# Design review: a nanobody against a PTS EIIB domain

The starting design was a 118-residue nanobody (VHH) modelled against the PTS EIIB type-3 domain-containing protein of Weissella kandleri. The structures and binding effects described here came from computation, not measurement.

Target sequence: MADQRVMLVGVPGLSTTLFMEDLKSTAKQQGHFYEISIVSTDQLADALSDVQPEVVLALPMVAYQWDTINQVLDQHDLPGALLDMHEFGNIQQEKLVNLIENLTA

Starting nanobody, numbered sequentially along the chain: QVQLQESGGGLVQAGGSLRLSCAASGTTYIIPVMGWYRQAPGKEREFVATITRSRSTEYADSVKGRFTISRDNAKNTVYLQMNSLKPEDTAVYYCAVLIRSDYLDEYWGQGTQVTVSS

Predicted starting complex, target first:
Amino acid sequence: MADQRVMLVGVPGLSTTLFMEDLKSTAKQQGHFYEISIVSTDQLADALSDVQPEVVLALPMVAYQWDTINQVLDQHDLPGALLDMHEFGNIQQEKLVNLIENLTA
Amino acid sequence: QVQLQESGGGLVQAGGSLRLSCAASGTTYIIPVMGWYRQAPGKEREFVATITRSRSTEYADSVKGRFTISRDNAKNTVYLQMNSLKPEDTAVYYCAVLIRSDYLDEYWGQGTQVTVSS
Repeated sequence: MADQRVMLVGVPGLSTTLFMEDLKSTAKQQGHFYEISIVSTDQLADALSDVQPEVVLALPMVAYQWDTINQVLDQHDLPGALLDMHEFGNIQQEKLVNLIENLTA
Repeated sequence: QVQLQESGGGLVQAGGSLRLSCAASGTTYIIPVMGWYRQAPGKEREFVATITRSRSTEYADSVKGRFTISRDNAKNTVYLQMNSLKPEDTAVYYCAVLIRSDYLDEYWGQGTQVTVSS
């Protein structure tokens, strides 16, 4: 039972899988249970209708598409952020969990 | 130094099944993430599936429901069960891992050919 649905926009693979695992684990250590999904930029609009996440985070590998991503989020009245390589590469994600909780408060 | 050895590729008719294996050696740690990619002739390498040490999985949309990734943590071995194979699945399949001690350190196998005939 998740208390937050977090959607990532990025490219599935080894590093994004590790990132999702680390974020979920860090959130759990702070008493939060995240359900995390990942979609491509092209899939975002359809996925928002199906999944209805509370927050959307764009990963650095799709930073060049941020304007498009953010326009879709605005159309759905959803909070979101673009993560930089520092935020993505950090195994300990305490600041990221705080960001997510602030965005959804 | 981590080394990967894929096995299990071959020729199969459409609708058939194959099971790929990839054993990792050269590390004493349980590998945090293992996975499979594939590359068809004339196409870019594409993601197929990943699995974490805790067995959380991700799949490419094109293989969901047909492929199942699994792992044996004691052997640092990852498997890909491929069912309902289609000619479009024809590719070289690569095992890949990301180790915990080097966040950016990806290791890749040499690949195993999967050919699906119609």

The nanobody sat against a target helix and the loop before it. Binder V33, Y37, T50, L98 and E106 gathered around target L14, while framework F47 covered target P12 and G13. Binder Y37, T50, S54 and D61 hydrogen-bonded to the target's L14 backbone, T17, E21 and Q43, respectively.

Each round applied swaps to the reference, the best design up to that point.

## 1. T50H and L98K

Binder T50, in CDR2, lay against target G13, L14 and T17, hydrogen-bonding to the last. L98, in CDR3, touched target L14, S15 and L18. The T50H/L98K variant was predicted to bind far less avidly than the reference and was dropped.

No reliable pose emerged. Histidine may have crowded a snug site, or lysine may have put a charge among the target's leucines.

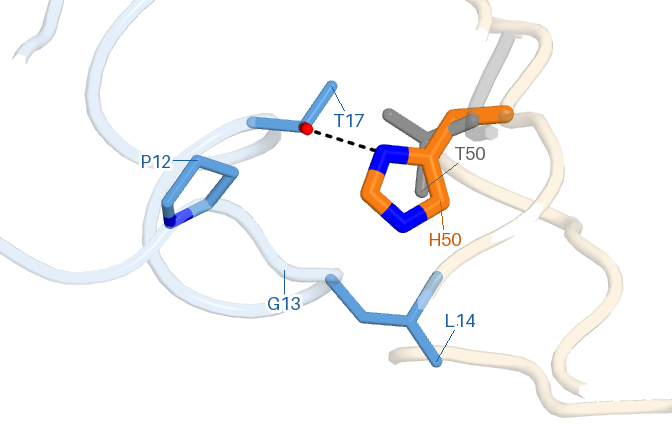
T50H beside target P12, G13, L14 and T17, with the old side chain gray, the new one orange and target residues blue. Throughout, dashed lines are the polar contacts of just the one model drawn; the text goes by what most predictions agree on, which may be fewer bonds.

## 2. S54N and E106W

Binder S54 (CDR2) hydrogen-bonded to target E21, and E106 (CDR3) rested on target L14. After S54N and E106W, modelled binding was much looser, so neither was kept.

N54 preserved the hydrogen bond, but W106 only grazed target S15. Binder V33 lost target T17, and L98 lost target L18. Despite new contacts from binder S56 and Y103, the swaps may have unsettled the grip on the helix.

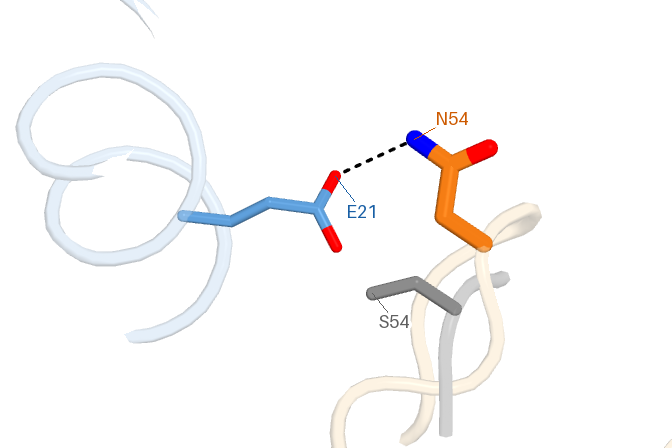
S54N beside target E21.

## 3. Y29D and Y103E

Binder Y29 (CDR1) had no lasting contact with the target, whereas Y103 (CDR3) lay on target L18 and G89. Predicted engagement strengthened with Y29D and Y103E, and this variant became the reference.

Neither new residue held onto the target, so their contacts did not explain the gain. In this reference, binder R100 reached target L18, D22 and I91, hinting that CDR3 had settled differently.

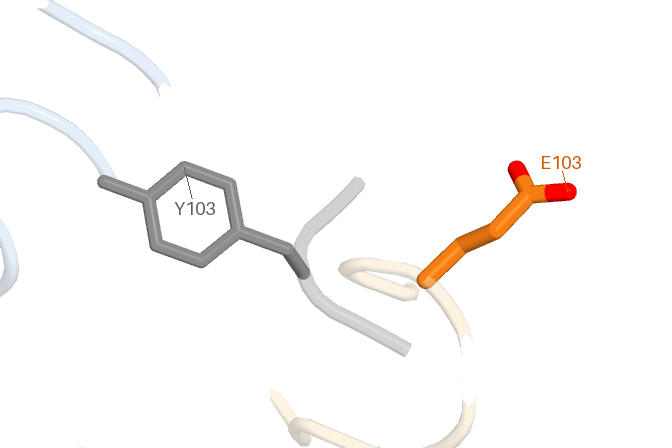
Y103E, with the old binder laid onto the new pose and no target residue near enough to draw.

## 4. G35R and T50S

Binder G35 (CDR1) just brushed target L14, while T50 touched target L14 and T17 and hydrogen-bonded to T17. In the predictions, G35R with T50S amounted to a large setback and was discarded.

The complex could not be modelled with confidence. Arginine probably needed room that glycine had left for target L14. Serine kept the hydroxyl but gave up a methyl group, which may also have mattered.

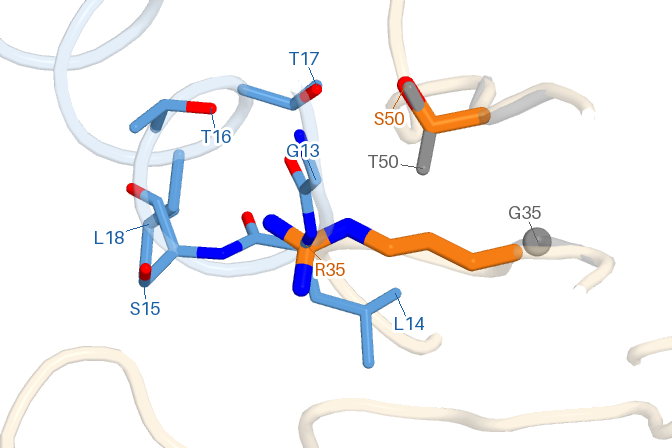
T50S and G35R laid onto the earlier pose, near target G13, L14, S15, T16, T17 and L18.

## 5. D29Y and E58D

Binder D29 stood clear of the target, and E58 (CDR2) leaned on target M20. Restoring the tyrosine with D29Y, alongside E58D, was a predicted setback, and the reference stood.

Y29 again made no lasting contact. The shorter D58 lost target M20 and only skimmed target P12. Either the lost reach or an indirect effect of position 29 could have been responsible.

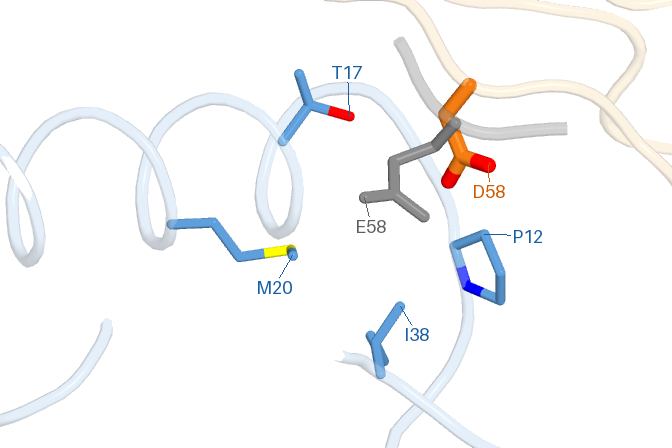
E58D among target P12, T17, M20 and I38.

## 6. V33Y and S56Y

Binder V33 (CDR1) nestled against target L14, T17 and L18, while S56 (CDR2) lightly touched target E21. With V33Y and S56Y in place, the binder was expected to bind far worse, and both were rejected.

No dependable pose was found. A tyrosine ring may have been too large for the valine's niche, though the swap at 56 could have contributed.

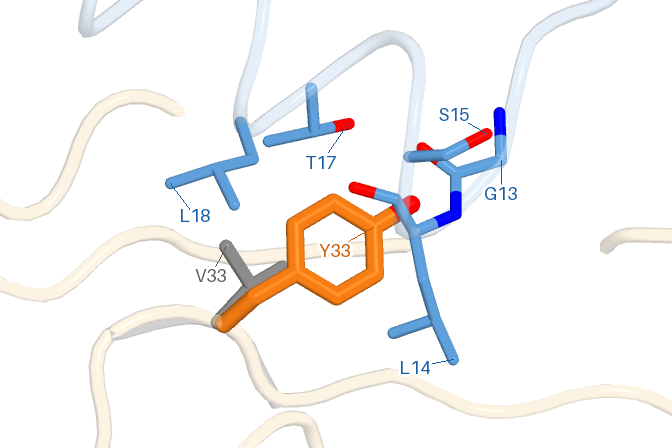
V33Y laid onto the earlier pose, near target G13, L14, S15, T17 and L18.

## 7. P32L and R100I

Binder P32 (CDR1) grazed target L18. R100 (CDR3) lay against target L18 and I91 and formed a salt bridge with target D22. The P32L/R100I variant was predicted to bind far less avidly and went no further.

Its placement on the target was uncertain. Isoleucine could not pair with target D22, and replacing proline may have loosened CDR1.

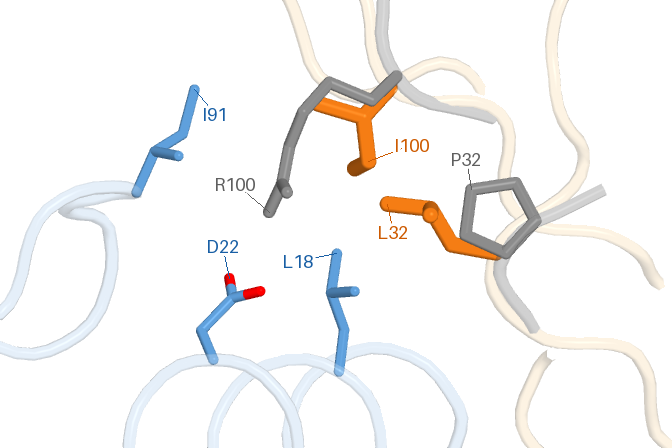
R100I and P32L laid onto the earlier pose, near target L18, D22 and I91.

## 8. V33I and S54A

Binder V33 touched target L14, T17 and L18, and S54 donated a hydrogen bond to target E21. After V33I and S54A, computed binding was much looser, and the reference was retained.

I33 kept the valine's partners, and binder E58 gained target T17, but A54 could not hydrogen-bond to target E21. That loss was the visible suspect, although isoleucine's extra carbon may also have strained the fit.

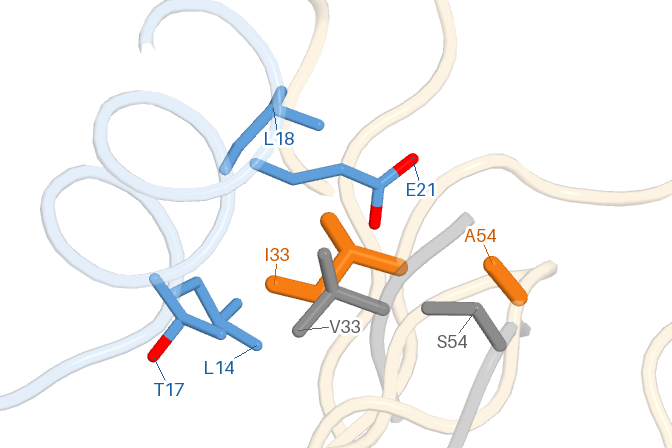
V33I and S54A with target L14, T17, L18 and E21.

## 9. T52V and D105Y

Binder T52 (CDR2) rested against target E21, while D105 (CDR3) had no regular partner on the target. Predicted engagement stayed about the same with T52V and D105Y, so neither was adopted here.

V52 still met target E21, and Y105 stayed out of contact. Binder P32 gained target L18 as R100 lost target I91. Valine has nearly threonine's shape, which suggested that the hydroxyl was dispensable.

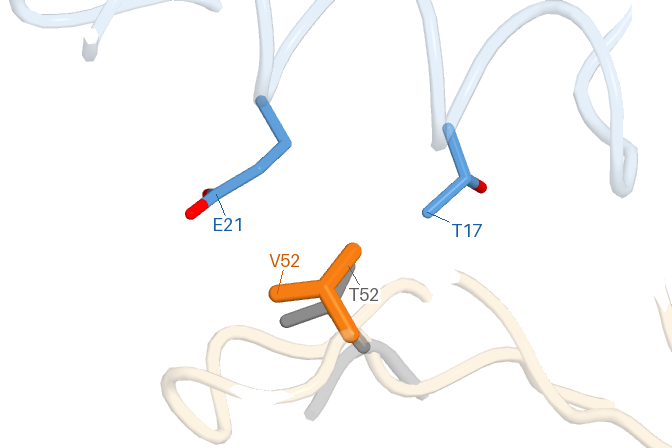
T52V beside target T17 and E21.

## 10. G35V and T52N

Binder G35 sat at the edge of target L14, and T52 lay on target E21. Taken together, G35V and T52N were a large predicted setback and were set aside.

The model gave no trustworthy pose. As in round 4, a side chain at 35 may have crowded target L14, though asparagine at 52 could also have fitted poorly.

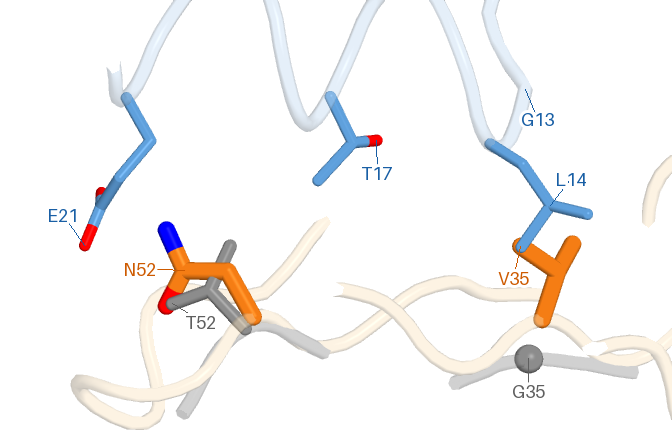
T52N and G35V laid onto the earlier pose, near target G13, L14, T17 and E21.

## 11. T52V and S101R

Binder T52 touched target E21, whereas S101 (CDR3) made no consistent contact. T52V with S101R was a predicted improvement and became the reference.

R101 stretched along target L18 and F19, formed a salt bridge with target D22, and hydrogen-bonded to the backbone of target F88 and N90. Binder V52 and E58 added target T17, and P32 settled onto target L18, which L98 released. Binder D102 took over target I91 from R100.

Arginine's long stem and charged tip suited this mixed surface. Since T52V had appeared in the neutral round 9, R101 was the likelier source of the gain, though it was never tried alone.

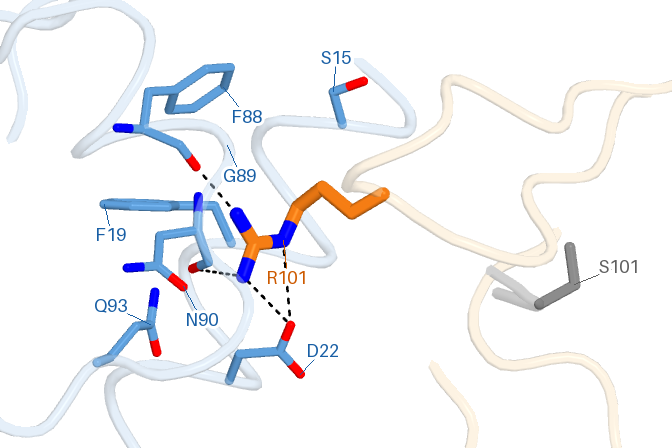
S101R, with the old binder laid onto the new pose, among target S15, F19, D22, F88, G89, N90 and Q93.

## 12. E103G and D105Y

Neither binder E103 nor D105, both in CDR3, held a contact with the target. With E103G and D105Y, the binder was expected to bind worse, and the reference stayed.

The new residues also made no contact. Binder R101 lost target L18, and V52 and E58 lost target T17, while L98 and R100 moved onto target L18 and R100 paired with target D22. A more flexible loop may have supported R101 less well.

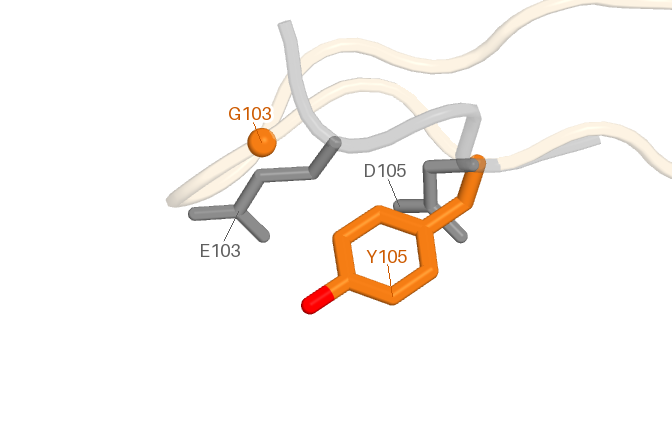
E103G and D105Y, with no target residue near enough to draw.

## 13. I30D and D105Y

Binder I30 (CDR1), like D105, lay outside the interface. The I30D/D105Y variant was predicted to bind far less avidly and was dropped.

Neither replacement engaged the target. Binder V33, E58 and D61 lost target T17, M20 and Q43, respectively, although S56, R100 and L104 gained contacts. Because D105Y had appeared in a neutral round, suspicion fell on I30D, which perhaps removed hydrophobic support for CDR1.

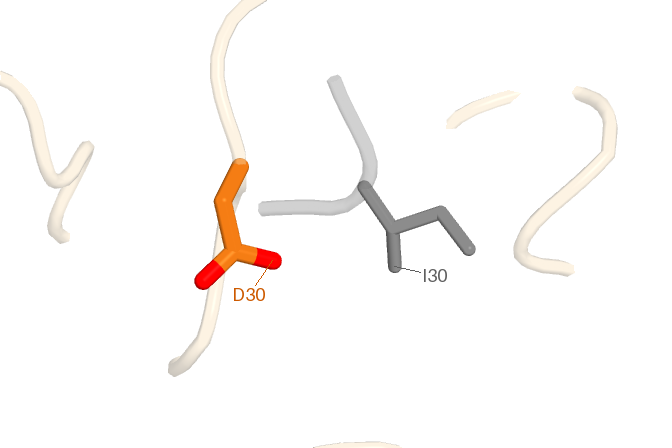
I30D, with the old binder laid onto the new pose and no target residue near enough to draw.

## 14. R55G and E58L

In CDR2, binder R55 had no steady partner, while E58 touched target T17 and M20. After R55G and E58L, modelled binding was much as before, and the reference was unchanged.

G55 made no contact, L58 shifted to target P12 and I38, and binder S56 hydrogen-bonded to target E21. Leucine apparently traded one patch for a comparable one.

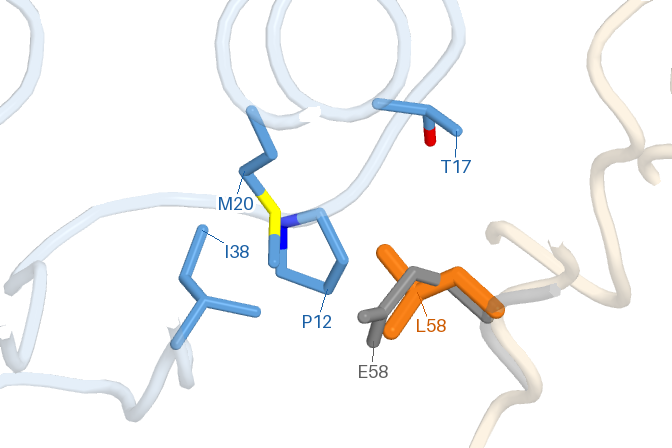
E58L among target P12, T17, M20 and I38.

## 15. P32A and E58L

Binder P32 now rested on target L18, and E58 on target T17 and M20. Computed engagement persisted about unchanged with P32A and E58L, and neither was carried forward.

A32 only brushed target L18, and L58 again found target P12 and I38. Binder L98 and R100 replaced R101 on target L18, and R100 paired with target D22, perhaps offsetting contacts lost at target S15 and T17.

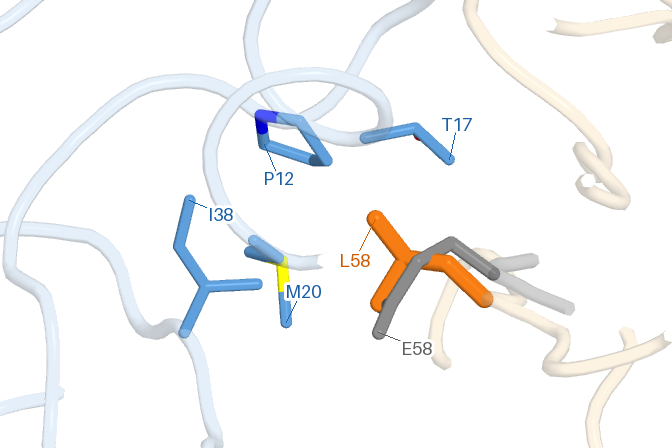
E58L with target P12, T17, M20 and I38 around it.

## 16. E58V and E106L

Binder E58 spanned target T17 and M20, while E106 skimmed target L14 and S15. The predicted verdict on E58V with E106L was a large setback, so both were discarded.

V58 reached only target T17. L106 pressed on target L14, and binder L104 gained target M85 and F88. However, binder V33 lost target T17, and the hydrogen bonds from T50 to target T17 and D61 to target Q43 disappeared. The added hydrophobic contact may have pulled the binder out of register.

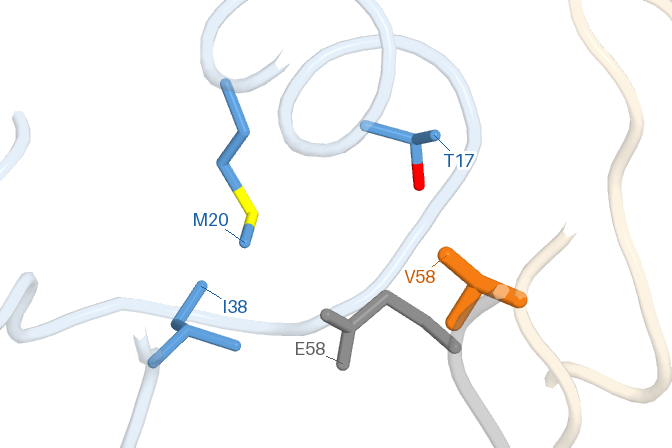
E58V beside target T17, M20 and I38.

## 17. M34E and L104N

Binder M34 (CDR1) grazed target L14, and L104 (CDR3) grazed target S15. M34E with L104N was a large predicted setback and was not kept.

E34 still brushed target L14, while N104 fell out of contact. Binder Y37 lost target L14 entirely, and V33 lost target T17, despite gains by R53, S56 and E106. This methionine usually points into a nanobody's core, so a charge there may have distorted the binding face.

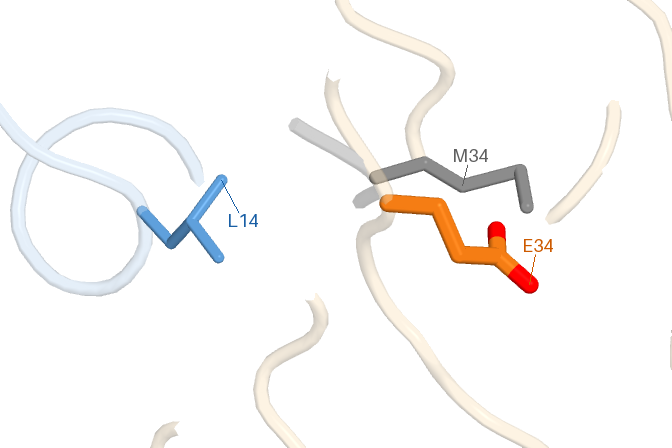
M34E beside target L14.

## 18. D29F and I99V

Binder D29 (CDR1) and I99 (CDR3) both lacked lasting target contacts. With D29F and I99V in place, the binder was expected to bind worse, and the reference stood.

Neither new residue engaged the target, leaving the loss unexplained by contacts. It did echo round 5, which also put an aromatic ring at 29.

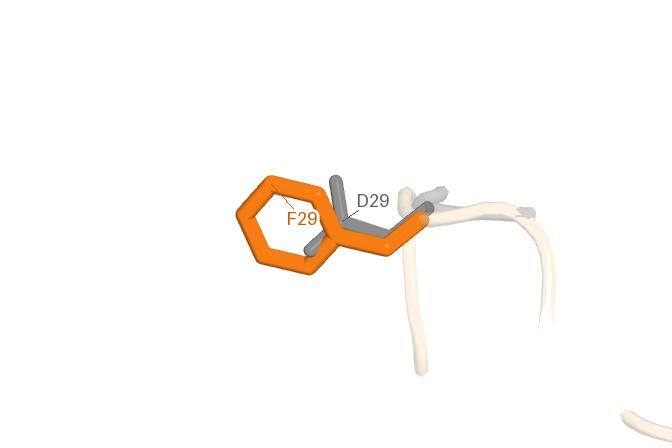
D29F, with no target residue near enough to draw.

## What this target wants

The best design came from round 11 and carried Y29D, T52V, S101R and Y103E. It was predicted to bind far better than the start, with a confidently modelled interface.

Final nanobody: QVQLQESGGGLVQAGGSLRLSCAASGTTDIIPVMGWYRQAPGKEREFVATIVRSRSTEYADSVKGRFTISRDNAKNTVYLQMNSLKPEDTAVYYCAVLIRRDELDEYWGQGTQVTVSS

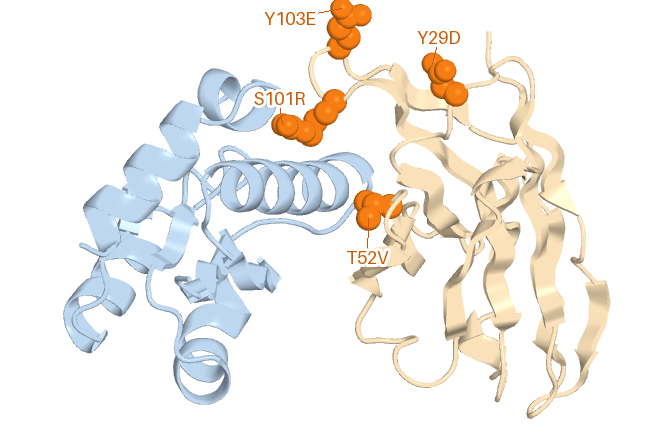
The final complex, target pale blue and binder pale orange, with side chains that differ from the start as orange spheres.

The predictions favored a close fit around target L14, T17 and L18, built from compact binder residues P32, V33, G35 and T50 and flanked by hydrophobic Y37, F47 and L98. They also favored keeping the hydrogen bonds from binder Y37, T50, S54 and D61. Arginine at binder 101 looked the most useful addition, combining hydrophobic contact, a salt bridge to target D22 and hydrogen bonds to the target backbone.

Binder 52 accepted threonine or valine, and 58 accepted glutamate or leucine, while variants with shorter residues at 58 fared worse. Acidic residues at binder 29 and 103 accompanied a predicted gain without engaging the target.

The predictions argued against enlarging binder 33, 35 or 50, placing charges at 30, 34 or 98, and putting large hydrophobic residues at 106. Every swap was made in a pair, so these preferences remain inferences.